A minibinder for guanidine hydrolase-activating protein A

Target, from Synechocystis sp.: MHETDMTKALIMTIQDWFDQQVEKPQITKIHLLVGQFTCVEPVSLQFAFEVQTKQTFLNGAELVIKDVPLVAYCHTCQTEYSPEIGLQYSCPTCRSPMDDIRSGRELKIDRIEHHQCTPA

Starting binder, 80 residues: SLEDRRFVASVMRKIAKIKLDIKNARTIRELKRIERDINRVLREIEAFGPAHGDEFPLMEYKIKLNYLKMKVKRLERELQ

This is the structural model for those sequences.
């Protein structure tokens, strides 16, 4: 997955939301949740976003990324655990395979900060 | 709610089918059909979501669909 294409898809998705607004807001921040168990590199995504949003409705908007930890649930031990990415994914207690991921695969917009264009 | 879970499951199934169709597509006609399928799912999400109190319902699926649409458009240009 190319960060350039992912950035374009993100911008297209925000554009769809923007077009549905009755009054067009001035967007200042996009808060994005990115799971640790994704192929997305946050710094690369932020750079691509800054470059691709110049001279668009998103000009000057900041992409704020919050990491979401990888959390799995072990049904044998009835407990959550957080595997170390790239090393061992099985339950640290019973070695059951990771088969119930509770967080860490997110790639979604949490909220959009904007200014209302109504004169004060 | 049960309706929301059914709708999400429907979207997930349609995305999985679209990914498989892209993998198997050999012609521009097939790719254009897939693009129409993607646009239909995007419209279904928009019709389902705007009144539910969440500002960004199902946005992760919209991001995936827009990514798949760009992939289809690239494949169309490669076949022309």
């Amino acid at each position: 997955m190319h960060e350039t294409d992912m950035t374009k898809a993100l911008i297209m998705t925000i554009q769809d939301w923007f077009d549905q607004q009755v009054e067009k807001p001035q967007i200042t921040k996009i808060h994005l949740l990115v799971g640790q168990f994704t192929c997305v590199e946050p710094v690369s995504l932020q750079f691509a976003f800054e470059v691709q949003t110049k001279q668009t409705f998103l000009n000057g908007a900041e992409l704020v990324i919050k990491d979401v930890p990888l959390v799995a649930y072990c049904h044998t031990c009835q407990t959550e655990y957080s595997p170390e990415i790239g090393l061992q994914y099985s339950c640290p207690t019973c070695r059951s395979p990771m088969d119930d991921i509770r967080s860490g695969r997110e790639l979604k917009i949490d909220r959009i900060e904007h200014h209302q264009c109504t004169p004060a | 709610s049960l309706e929301d879970r059914r709708f999400v499951a429907s979207v997930m199934r349609k995305i999985a089918k679209i990914k498989l169709d892209i993998k198997n597509a050999r012609t521009i006609r097939e790719l254009k059909r897939i693009e129409r399928d993607i646009n239909r799912v995007l419209r279904e999400i928009e019709a389902f979501g705007p009144a539910h109190g969440d500002e960004f319902p199902l946005m992760e699926y919209k991001i995936k669909l827009n990514y798949l649409k760009m992939k289809v458009k690239r494949l169309e240009r490669e076949l022309q």

The binder lays its third helix across a target helix that includes D5, A9, T13 and W17, and against strand residues from L107 to I112. Every structure and outcome here comes from computational prediction, and none from the bench. Each round makes one replacement in the incumbent, the best design so far.

Q: Binder E60 rests against target K108. True or false: E60→A costs the binder some predicted binding.

A: True. The variant cannot be placed reliably on the target, perhaps because alanine is too short to reach K108.

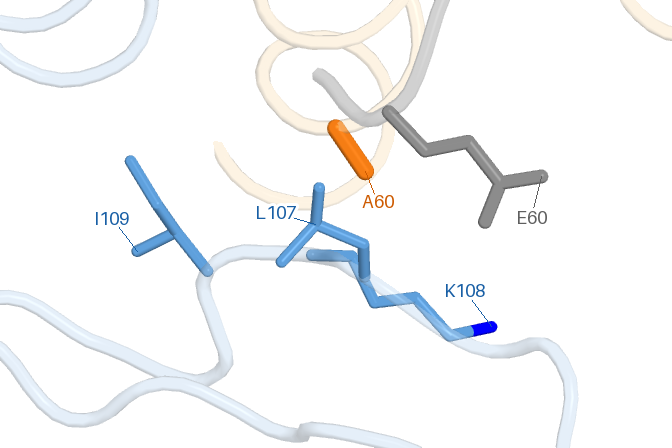
E60→A near target L107, K108 and I109, with the old side chain gray, the new one orange and the target's residues blue. Here and below, any dashes link polar atoms that lie close in one sampled model; the description keeps to bonds found in a majority of the models.

Q: Binder I63 touches target T13 and L107. Is the I63→S variant expected to bind better or worse than the incumbent?

A: Worse. No dependable complex emerges, and a small polar serine probably cannot supply isoleucine's nonpolar packing.

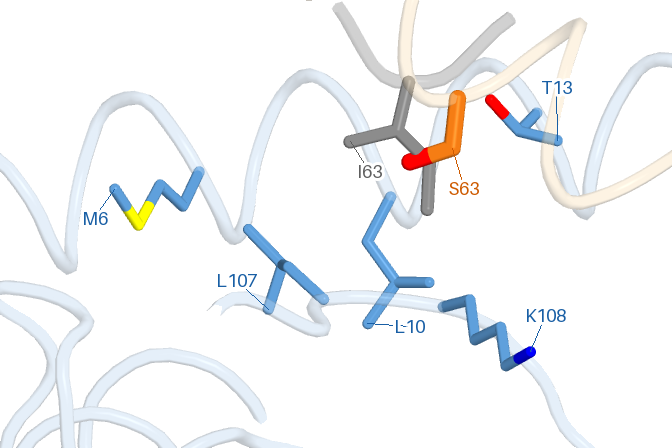
I63→S beside target L10, T13 and L107.

Q: Binder F56 lies against target W17, I109 and I112. Could you say whether F56→M is a favourable change?

A: It is about neutral for predicted binding, so the incumbent stays. Methionine only grazes I109, while binder K62 gains a contact with target D16 that may offset the lost packing.

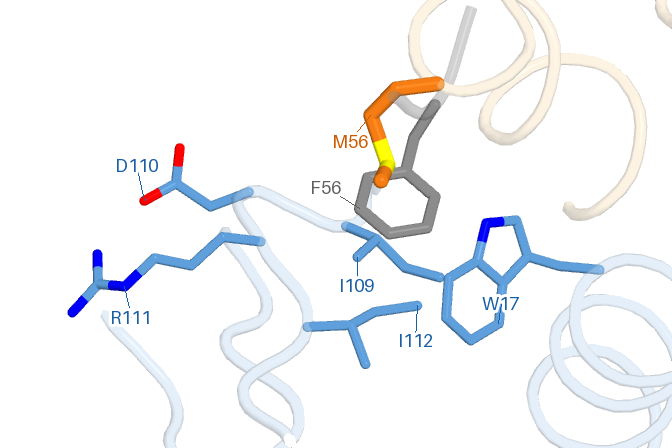
F56→M with target W17, I109 and I112.

Q: Binder M59 spans target T13 and I109. True or false: M59→L weakens modelled binding.

A: True, and the binder's placement becomes uncertain. Leucine is also nonpolar, but its shorter, branched shape may fit less well between helix and strand.

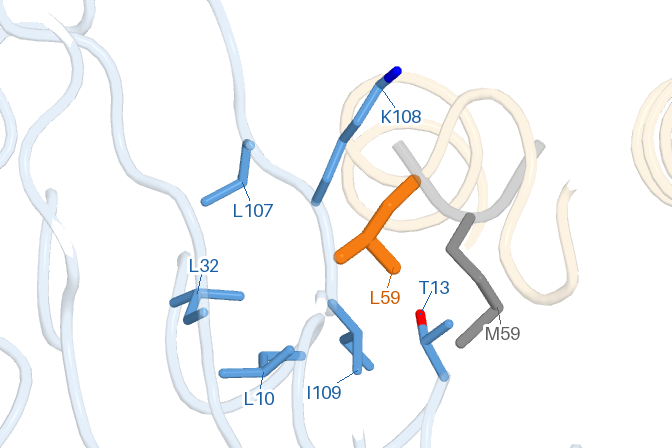
M59→L near target L10, T13 and I109.

Q: Binder Y67 leans on target D5. Would the Y67→N variant bind better or worse?

A: Worse; predicted binding drops. No clear binding arrangement is found, possibly because asparagine lacks the reach and broad surface of the ring.

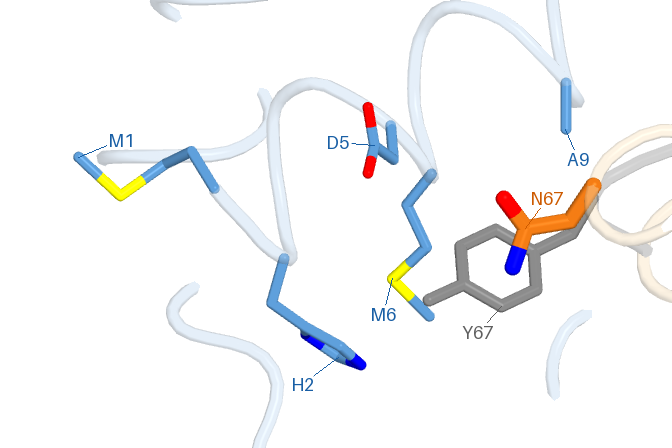
Y67→N beside target H2, D5 and M6.

Q: Binder N66 touches target A9 and M12 and hydrogen-bonds to T13. Is N66→M favourable?

A: No, it is computed to be unfavourable, with no trustworthy fit. Methionine's side chain cannot reproduce the amide's hydrogen bonding, which may be the cause.

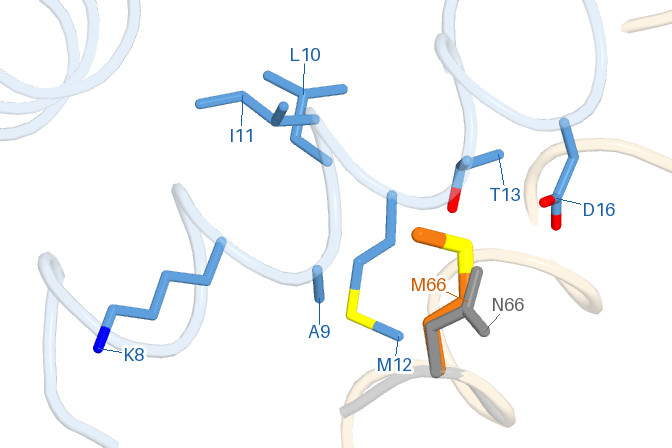
N66→M, laid onto the incumbent's pose, with target A9, M12 and T13.

Q: True or false: N66→G, at that same contact with target A9, M12 and T13, loses predicted binding.

A: True. The complex is again uncertain. Glycine has no side chain and tends to loosen helices, and either could contribute.

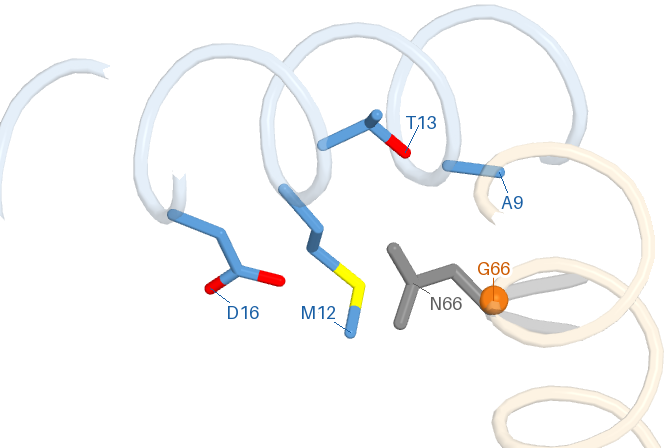
N66→G, overlaid on the incumbent's pose, near target A9, M12 and T13.

Q: N66→I puts a branched, nonpolar residue where the binder hydrogen-bonds to target T13. Better or worse?

A: Worse in the prediction, with no reliable placement. With all three replacements losing, the site seems to prefer asparagine's compact polar group.

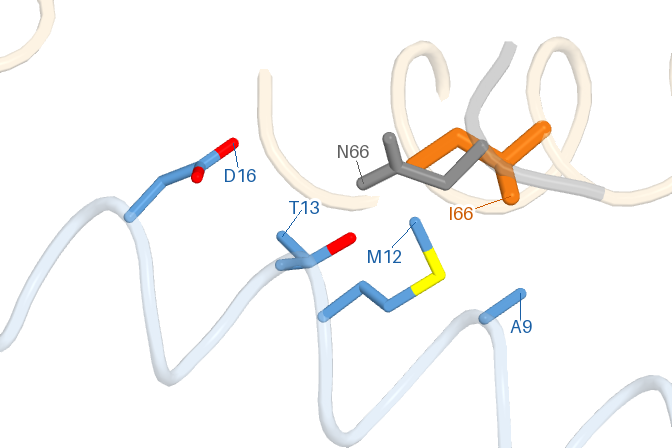
N66→I among target A9, M12, T13 and D16.

Q: M59→K brings a positive charge to the binder's contact with target T13 and I109. Does it help?

A: No, expected binding suffers, and the starting design remains the incumbent. There is no dependable structure to inspect, but burying a charge against I109 would probably be costly.

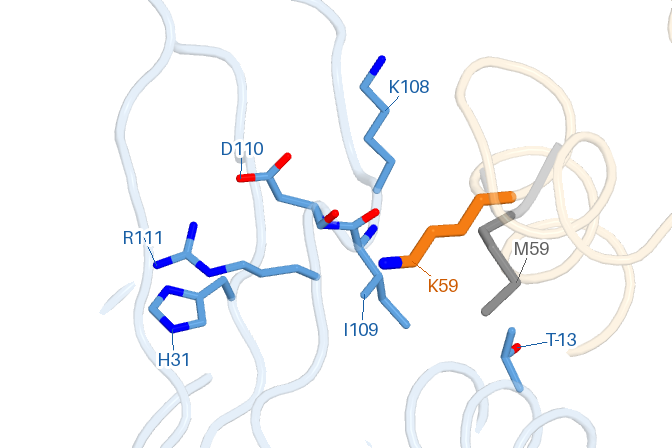
M59→K, superimposed on the incumbent's pose, with target T13, K108 and I109.

Q: E60→Q removes the binder's negative charge beside target K108. True or false: this costs binding.

A: False; predicted binding improves, and the variant becomes the incumbent. Q60 still rests on K108. Taken with the alanine result, this suggests that length matters more than charge, though the contacts do not explain the gain.

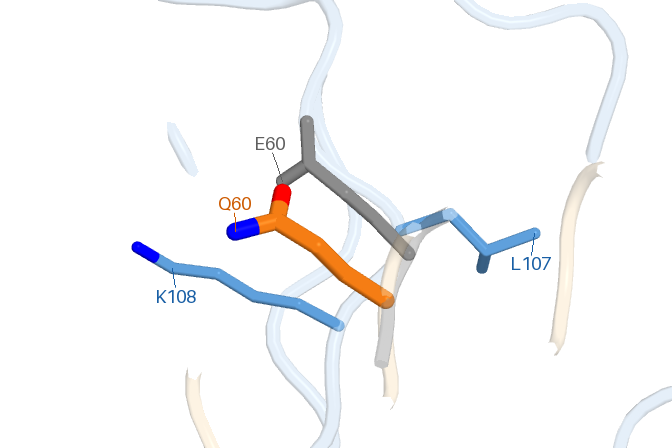
E60→Q beside target L107 and K108.

Q: Binder M70 nestles among target D5, K8, A9 and M12. Does M70→L bind better or worse than the incumbent?

A: Far better, by prediction, and L70 is carried forward. It touches the same residues, so the reason is not evident. Leucine, being less flexible and well suited to helices, may fill the space at lower cost.

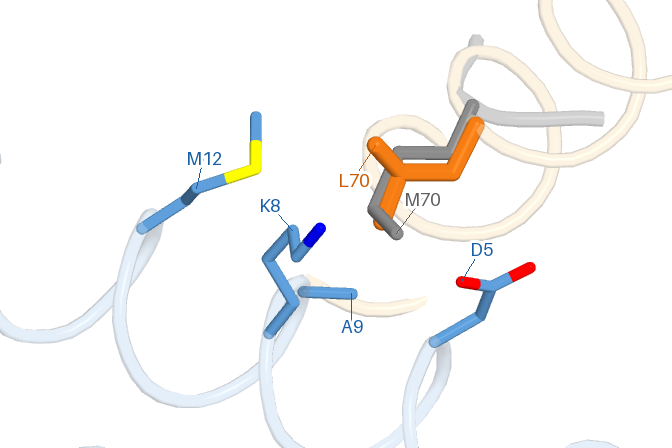
M70→L among target D5, K8, A9 and M12.

Q: In the incumbent, binder K62 forms a salt bridge with target D16. Would you call K62→R favourable?

A: No, modelled binding is far worse, and K62 stays. Arginine only brushes target T13, D16 and W17, the binder shifts, and its L70 loses target D5. The bulkier charged group apparently cannot adopt lysine's geometry.

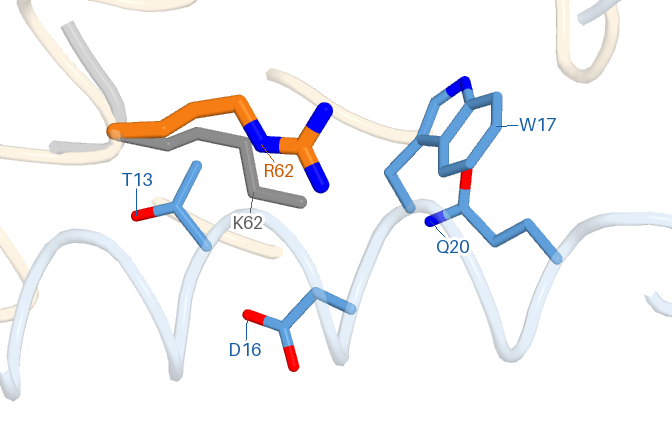
K62→R near target T13, D16 and W17.

Q: Binder Y67 now lies against target H2, D5 and M6. True or false: Y67→A sacrifices predicted binding.

A: True, by a wide margin, so Y67 remains. Alanine touches only target M1. Binder E55 and F56 gain contact with target W17, but that seemingly cannot make up for the missing ring.

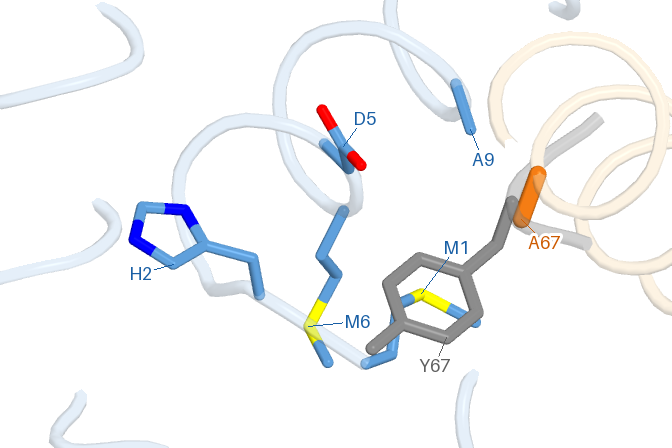
Y67→A with target M1, H2, D5 and M6.

Q: In the current incumbent, binder F56 makes no consistent contact with the target. Would F56→I be better or worse?

A: Better; expected binding rises, giving a new incumbent. I56 settles against target I109, and binder M59 gains target I112. A compact, branched side chain may suit this nonpolar strand surface better than a ring or a flexible methionine.

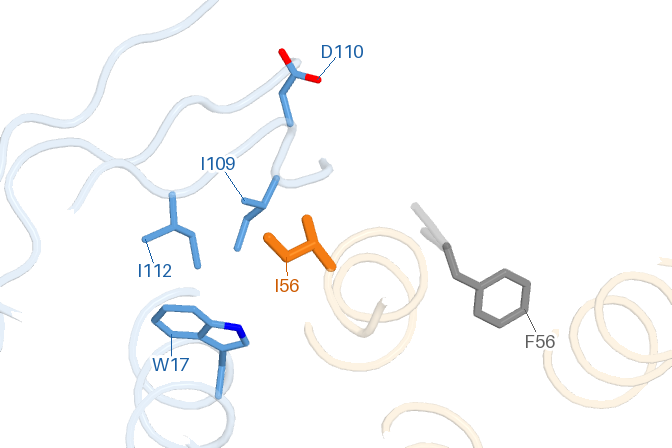
F56→I, with the old binder laid onto the new pose, near target W17, I109 and I112.

Q: Binder I63 now contacts target L10, T13 and I109, with a backbone hydrogen bond to T13. Is I63→S favourable in this setting?

A: No, it is predicted to be strongly unfavourable, and I63 is kept. Serine retains only the T13 packing and backbone bond. Binder I56 also loses target I109, and binder Y67 its hydrogen bond to target H2, suggesting that I63 steadies the wider interface.

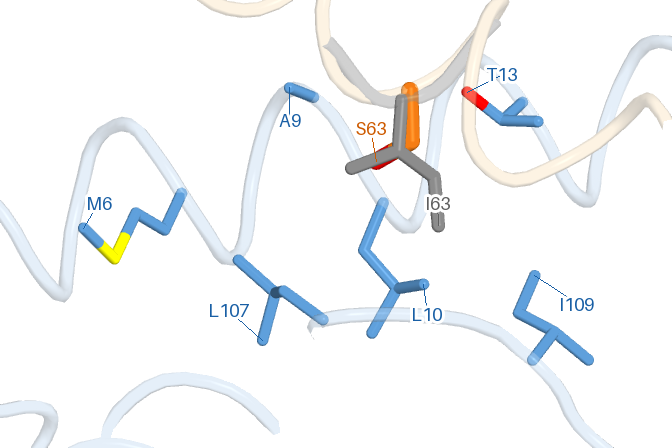
I63→S among target L10, T13 and I109.

Q: Binder L70 sits against target D5, K8, A9 and M12. True or false: L70→R gives up binding.

A: True; computed binding falls steeply, and the incumbent stands. Arginine forms a salt bridge with D5 and touches K8, but leaves A9 and M12. The charge pair probably cannot repay the lost nonpolar packing.

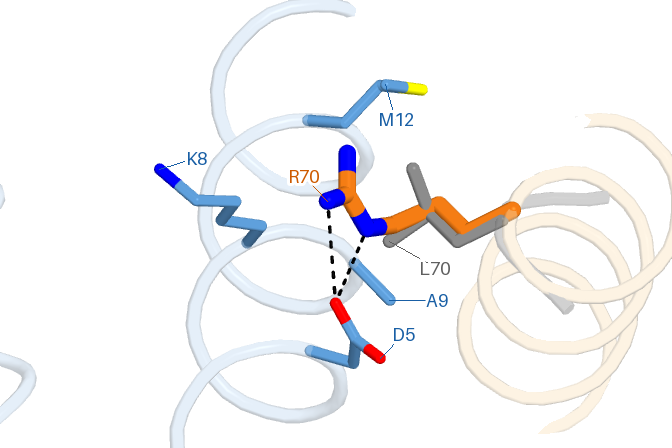
L70→R beside target D5, K8, A9 and M12.

The best design overall carries E60→Q, M70→L and F56→I. Its interface is modelled with confidence, and it is predicted to bind far better than the start.

Final binder: SLEDRRFVASVMRKIAKIKLDIKNARTIRELKRIERDINRVLREIEAFGPAHGDEIPLMQYKIKLNYLKLKVKRLERELQ

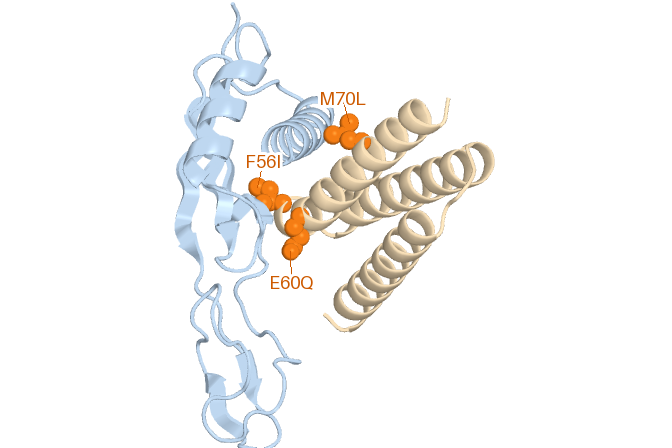
The whole final complex, with the target pale blue, the binder pale orange and the side chains that differ from the start as orange spheres.

Against this target, the predictions favour a binder helix with a closely fitted nonpolar face: branched I56 on target I109, long M59 across T13, W17, I109 and I112, I63 against L10, T13 and I109, and L70 over A9 and M12. They also favour a large ring at binder position 67, where tyrosine covers target D5 and M6 and hydrogen-bonds to H2.

Around that face, they prefer neutral Q60 beside target K108, N66 hydrogen-bonded to target T13, and K62 paired with target D16. Binder R74 forms a salt bridge with target D5, and binder E46 sits near the like charge of D16, but neither is varied here.

The predictions argue against shrinking binder positions 60, 63 or 67, putting positive charge at 59 or 70, and removing the amide at 66. Even conservative replacements need checking, since methionine to leucine helps greatly at 70 but hurts at 59, and arginine is a poor stand-in for lysine at 62.